# Mutating a minibinder against a DUF2097 protein

The target is a DUF2097 domain-containing protein from Methanobacteriales: MERTLTMDCEDAINYVEENVEVYDVLELSYHRIFTPGEVLSIDTDDRKGKKSFRVMIQVAGDLVSQSVEVDLEEVKDDLVEIKHIPKNGEEATIITIERCETEVE

The starting binder has 86 residues: SPRPSFKELEDAIEALLRKGIEEKGVKTADELKDVIKDVRKIIEKKYPNASQSRLLFAFISAYQMLGGGVSDKEASKAIAIVFNNN

The predicted pose of the binder on its target:
């Protein structure tokens, strides 16, 4: 069972900070849906006067897995959706992200 | 200074990937990695202020737009490998 929330990009980052744990699965979408991956680490420290929210995601599944680092603060204006799948089998959450400014295609 | 828009990155990457894939006759994910490496160098030179996170997602999105023969899942893995190897 899934629930759907709608929020702006800043609130979406706060959701991830407050609710996403290591080994949860995240699916991040810009225009296209990515393959989902497990969260391996989260680092919310600022970097020299710039906000930073770095998530290490393992692209899981087949015989070979790879990890990538995504800085959510760097991409927040481009995100359209986050799917959060808790590792403990709790309800998945789909976050629809309104752009930080309205009326942008 | 302003960063390039995601659409600008996506369009530039798609054009270069399409050209490289056609020129080399890419059929496998390993062959795709070579094209991705070449395109990444060009894009990083053209857009030196683009973040690695934005480039990663722009590559994945651009490949999905062009609809190449390597599956989107395998292409996403190839892109991730290239970006992890710096």

The target site combines hydrophobic strand residues, including I33, V59 and V68, with acidic ones such as D62, E74 and D78. All structures and binding outcomes here are computed, and none has been checked by experiment. The starting design, which has no reliable pose, is the current lead at the outset.

## The face of the target's strands

In silico, the S76M mutant's affinity improves over the start. The binder now docks, with M76 in helix 4 against the target's V59. Methionine's long nonpolar chain plausibly suits this surface better than serine's hydroxyl. This mutant becomes the current lead.

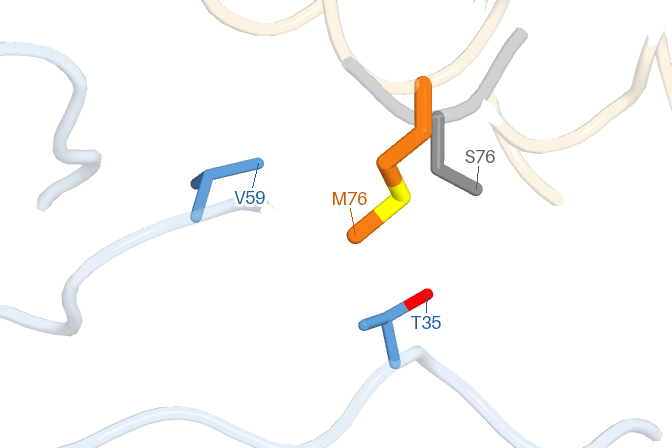
S76M near target T35 and V59, with the old side chain gray, the new one orange and target residues blue. Only one of the repeated predictions is pictured each time, with dashes for its possible hydrogen bonds; some don't hold up in repeat predictions, and the text doesn't count them.

According to the prediction, the E10N/A80P mutant binds far worse than the current lead. Binder E10 forms a salt bridge with target R32, and A80 grazes target V59, Q66 and V68; the mutant has no reliable pose. Proline may distort helix 4, though the lost charge could also matter.

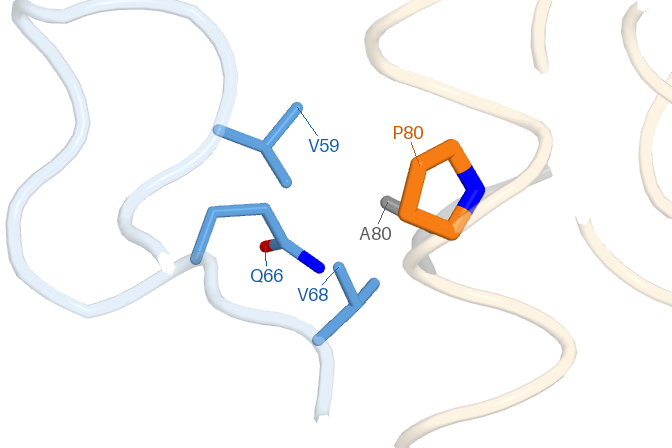
A80P laid onto the earlier pose, near target V59, Q66 and V68.

The S53A/L56I mutant looks like a much worse binder in the model. In helix 3, S53 hydrogen-bonds to target E74 and the D71 backbone, while L56 rests on target V68. Alanine lacks the hydroxyl and isoleucine branches closer to the backbone, so either could explain why the mutant finds no convincing pose.

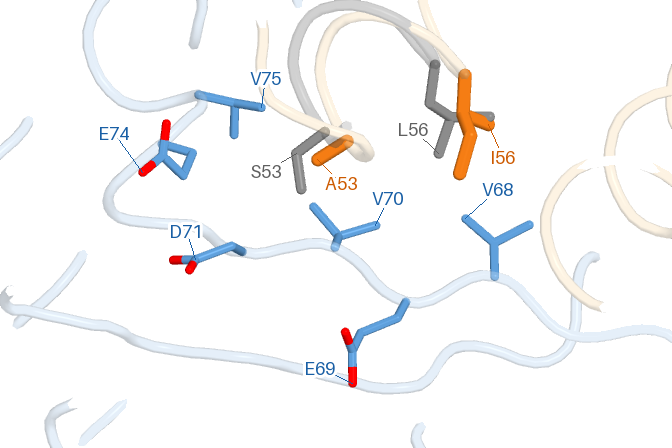
S53A and L56I near target V68, D71 and E74.

With I81Y, the current lead is predicted to be outperformed. Both side chains pack against target Q66, but tyrosine's broad ring may cover the amide better. Binder A80 also settles onto target V68, while K77 leaves target A60. I81Y is carried forward.

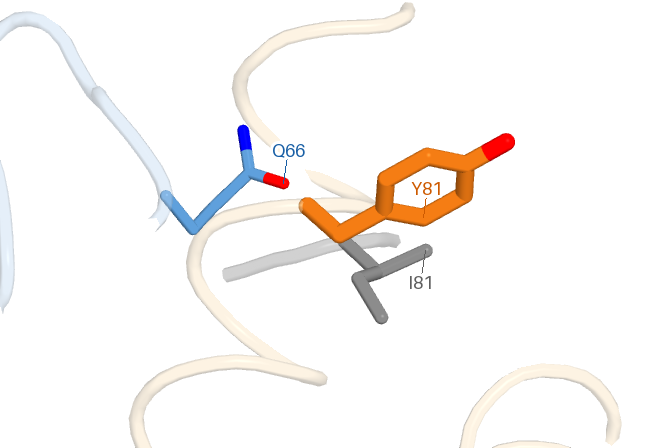
I81Y beside target Q66.

## Around the target's I33, S67 and H31

Predicted binding after S61L is far weaker. The helix 3 serine only brushes target I33, and with leucine the docking becomes uncertain. Despite the hydrophobic neighbor, there may be too little room for a larger residue.

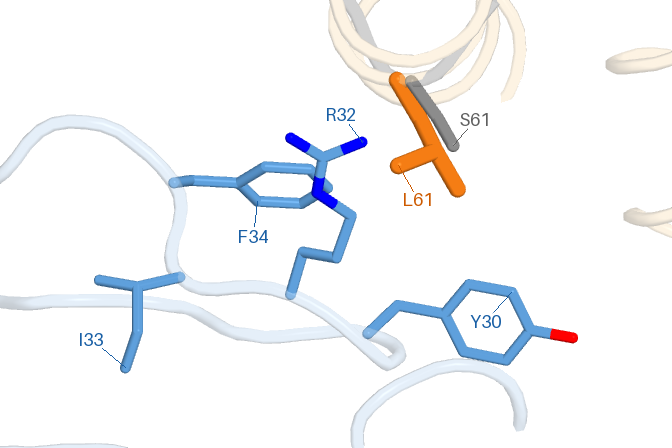
S61L near target Y30, R32, I33 and F34.

In silico, affinity falls sharply for L56V/Q64K. In the current lead, L56 lies on target V68 and Q64 on target I33; the mutant has no dependable pose. Valine shortens one contact and lysine brings charge to the other, and their effects cannot be separated.

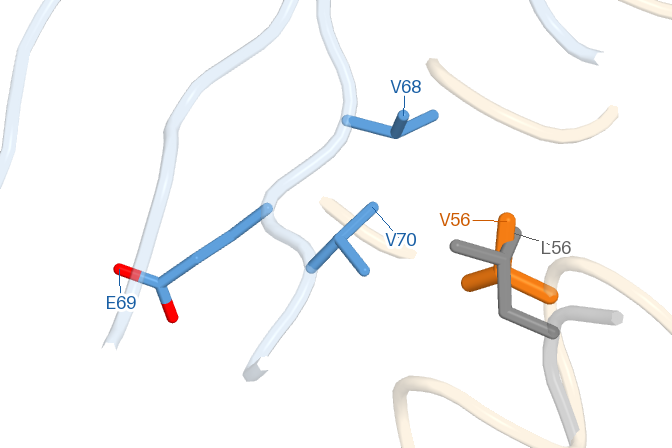
L56V near target V68, E69 and V70.

The prediction has N84L binding far worse than the current lead. Asparagine and leucine both pack against target S67, so the contacts do not explain the drop. A polar amide may simply suit this neighbor better.

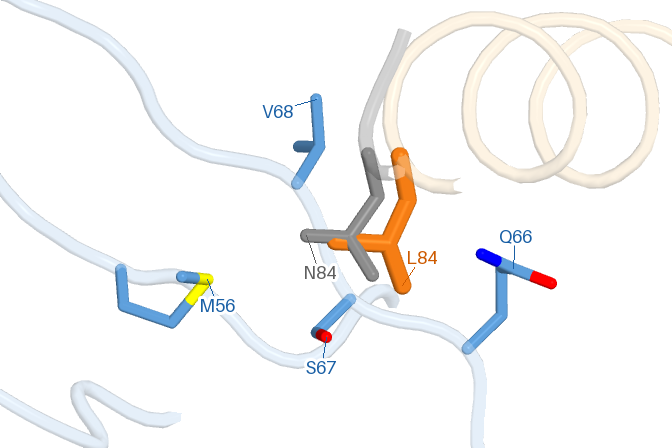
N84L near target M56, Q66, S67 and V68.

F6Y/S51G looks like a worse binder in the model. Y6 in helix 1 keeps phenylalanine's contact with target H31 and adds D78. In a binder loop, glycine gives up S51's hydrogen bond and most of its packing with target E74. Binder R3 and Q52 gain hydrogen bonds to that glutamate, but A80 leaves target V68. Neither mutation can be singled out.

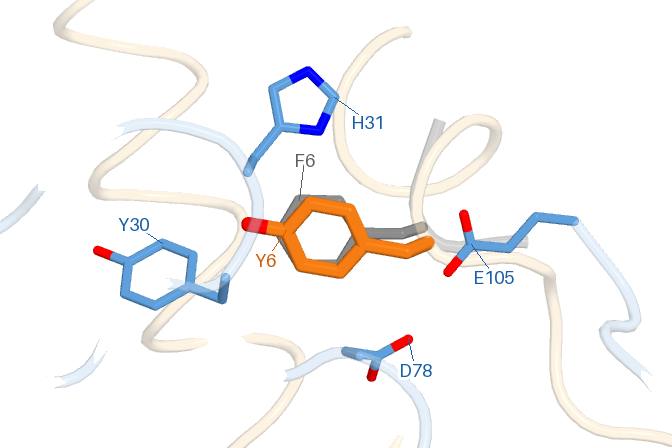
F6Y near target Y30, H31 and D78.

## Helix 4 and the target's V59–V68 stretch

If A80V goes in, the current lead is expected to remain the better binder by far. Alanine sits against target V68, whereas the valine mutant cannot be placed reliably. The branched side chain probably crowds a close fit.

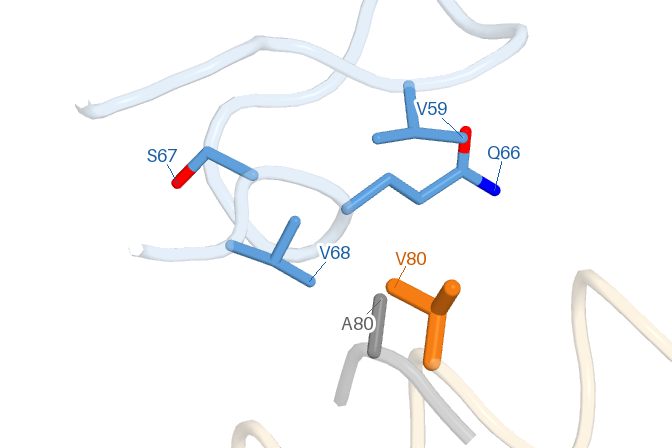
A80V near target V59, Q66, S67 and V68.

Computed binding after A80G is weaker. Glycine only skims target Q66, S67 and V68. Binder K77 gains packing on target Q66 and N84 a hydrogen bond to the S67 backbone, but binder S51, K73 and Y81 lose interactions. Alanine's methyl seems to fill the space without crowding it, and may also steady the helix.

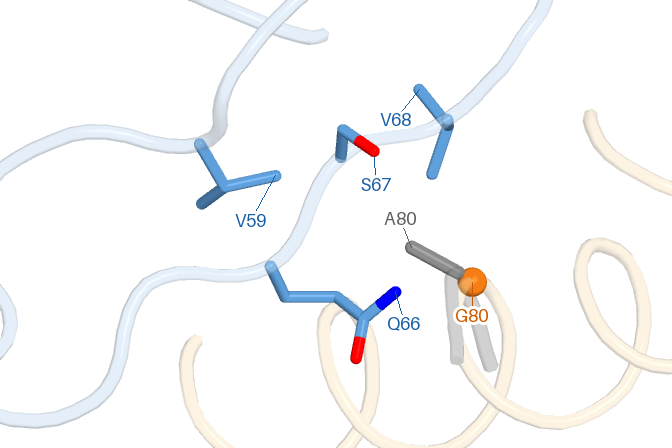
A80G near target V59, Q66, S67 and V68.

In silico, the E10D/E74R mutant's affinity declines steeply, and its pose is uncertain. In the current lead, binder E10 hardly reaches target H31 and binder E74 has no stable partner, so these contacts offer no explanation.

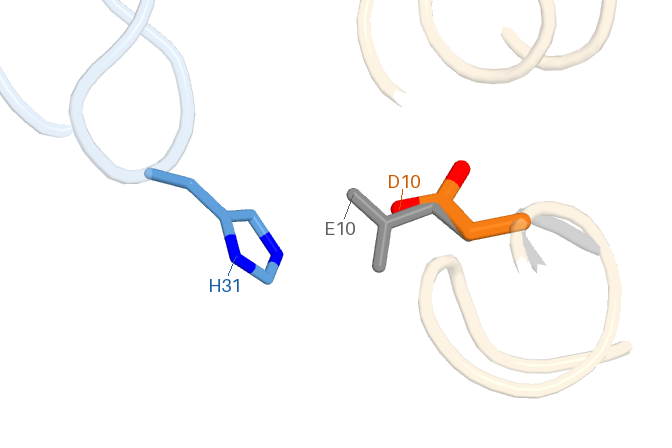
E10D laid onto the earlier pose, near target H31.

According to the prediction, R3K/K77V binds far better than the current lead. R3's salt bridge to target D77 dwindles to a faint lysine contact. Binder K77 packs on target G61 and V64 and hydrogen-bonds to the V64 backbone; valine instead packs on target V59. Binder I60 and S61 gain contact with target I33, and binder E74 hydrogen-bonds to the target's D62 backbone, while S51 loses its hydrogen bond. A compact nonpolar residue may let the helices seat better, but neither mutation is tested alone. Both enter the current lead.

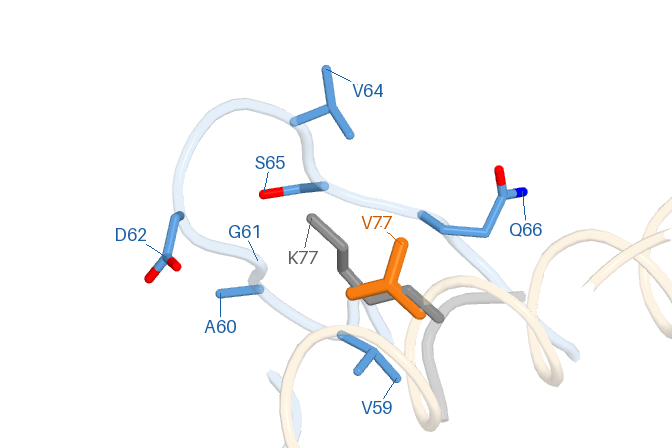
K77V near target V59, G61, D62 and V64.

## Aromatic and polar contacts

F57K/E74R looks like a far worse binder in the model, with no trustworthy pose. Binder F57 in helix 3 nestles among target L28, Y30, V70, V75 and L79, where burying a lysine should be costly. Arginine also replaces the binder glutamate that hydrogen-bonds to target D62, so the cause may be shared.

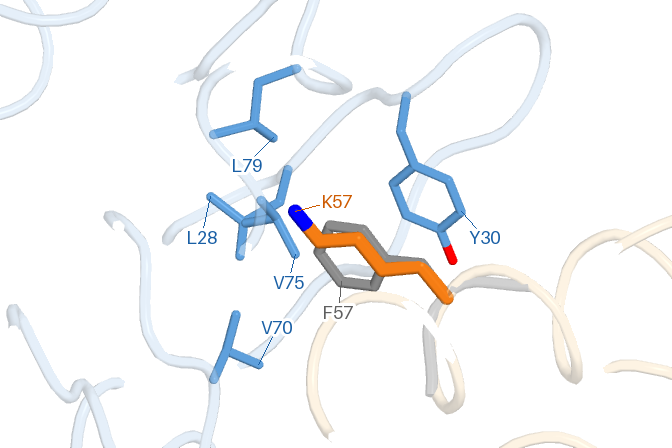
F57K laid onto the earlier pose, among target L28, Y30, V70, V75 and L79.

With F83I, the current lead is expected to stay well ahead. Either residue only grazes target V68. Binder S51 regains its hydrogen bond to target E74, while I60 and S61 leave target I33. The ring might support the binder's own fold, but the contacts give no clear cause.

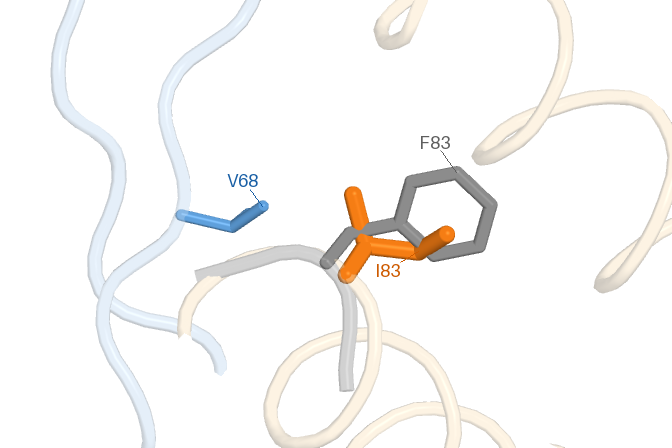
F83I beside target V68.

Predicted binding after E10Q is about the same, and the current lead stays. Neither residue holds a steady target contact, so this charge appears dispensable. Binder I60 and S61 leave target I33 here too, which suggests that this loss alone does not explain F83I.

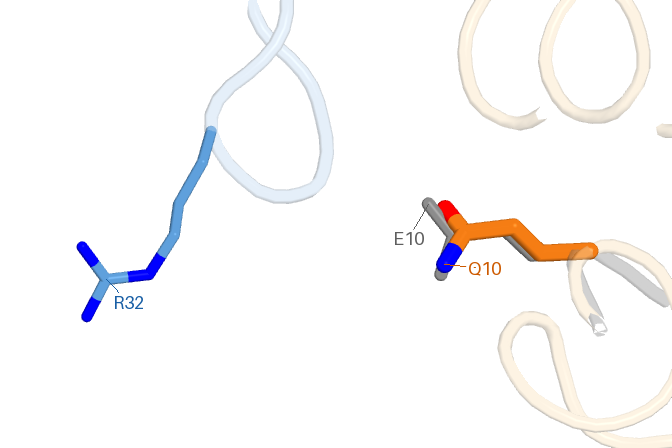
E10Q near target R32.

In silico, affinity drops sharply with S53N. Asparagine keeps the hydrogen bond to the target's D71 backbone and reaches E69 and V70, but loses serine's hydrogen bonds to target E74. Binder F6, E10 and N84 gain contacts, while F57, K73 and A80 lose some. The larger residue probably shifts the binder away from a better fit.

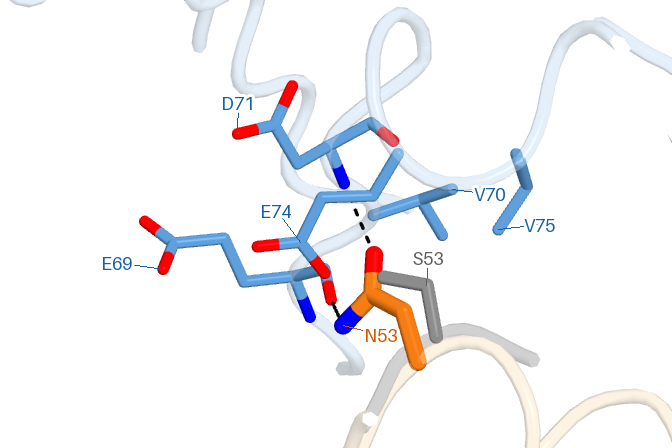
S53N near target E69, V70, D71 and E74.

The prediction has E74K binding far worse than the current lead. The binder's glutamate packs on target D62 and hydrogen-bonds to its backbone despite their like charges, whereas lysine scarcely touches it. Accepting that bond may matter more than complementing the charge. Arginine cannot accept it either, although E74R first appears in a poor mutant before the bond forms.

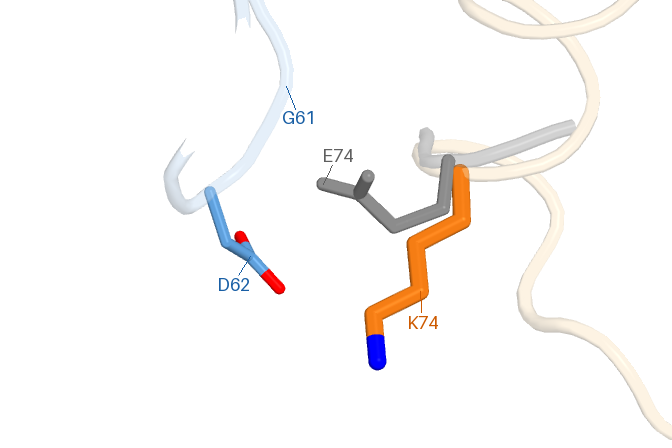
Binder E74K near target G61 and D62.

F6N looks like a much worse binder in the model. Phenylalanine packs against target Y30 and H31. Asparagine stays on Y30 and hydrogen-bonds to it and to target D78, but leaves H31. The new polar bonds apparently cannot replace the ring's broad contact.

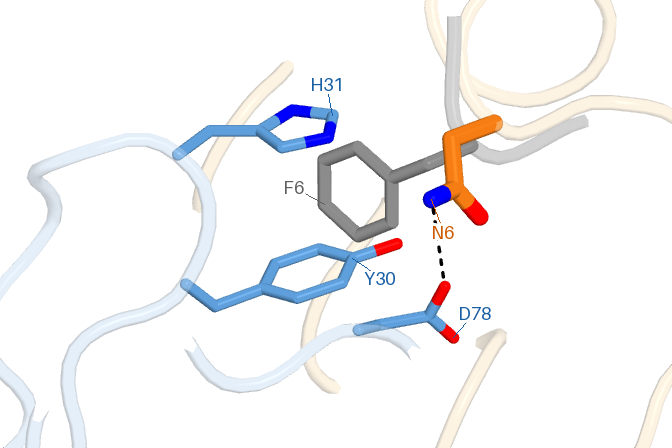
F6N near target Y30, H31 and D78.

## What the target wants

The best design carries R3K, S76M, K77V and I81Y. It has a confidently modelled interface and is predicted to bind far better than the start: SPKPSFKELEDAIEALLRKGIEEKGVKTADELKDVIKDVRKIIEKKYPNASQSRLLFAFISAYQMLGGGVSDKEAMVAIAYVFNNN

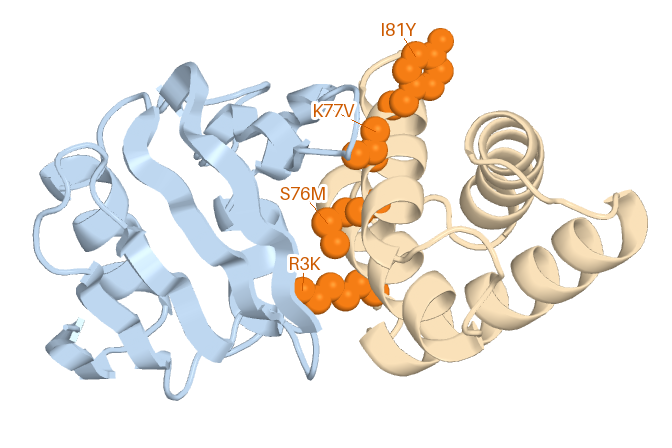
The final complex, with the target pale blue, the binder pale orange and side chains changed from the start as orange spheres.

The predictions favor nonpolar packing from binder helices 3 and 4. F57 occupies the hydrophobic patch around target Y30 and V70, and L56 meets target V68, though both are changed only in double mutants. M76 covers target T35, P36 and V59, with V77 also on V59. Aromatic rings suit binder position 81, against target Q66, and position 6, against target Y30 and H31. Small residues are preferred at close fits: alanine at binder position 80 and serine at 61.

Among polar contacts, the models favor binder S53 hydrogen-bonding to target D71 and E74, binder E74 meeting the target's D62 backbone, and N84 beside target S67. Binder R54 and K73 add salt bridges to target D78 and D62, but are untested. Binder position 10 tolerates glutamine.

The predictions argue against enlarging binder residues 53, 61 or 80, shrinking 80 to glycine, replacing the ring at 6 with asparagine or at 83 with isoleucine, and putting leucine at 84. They also disfavor a positive charge at binder position 74, even beside an acidic target residue.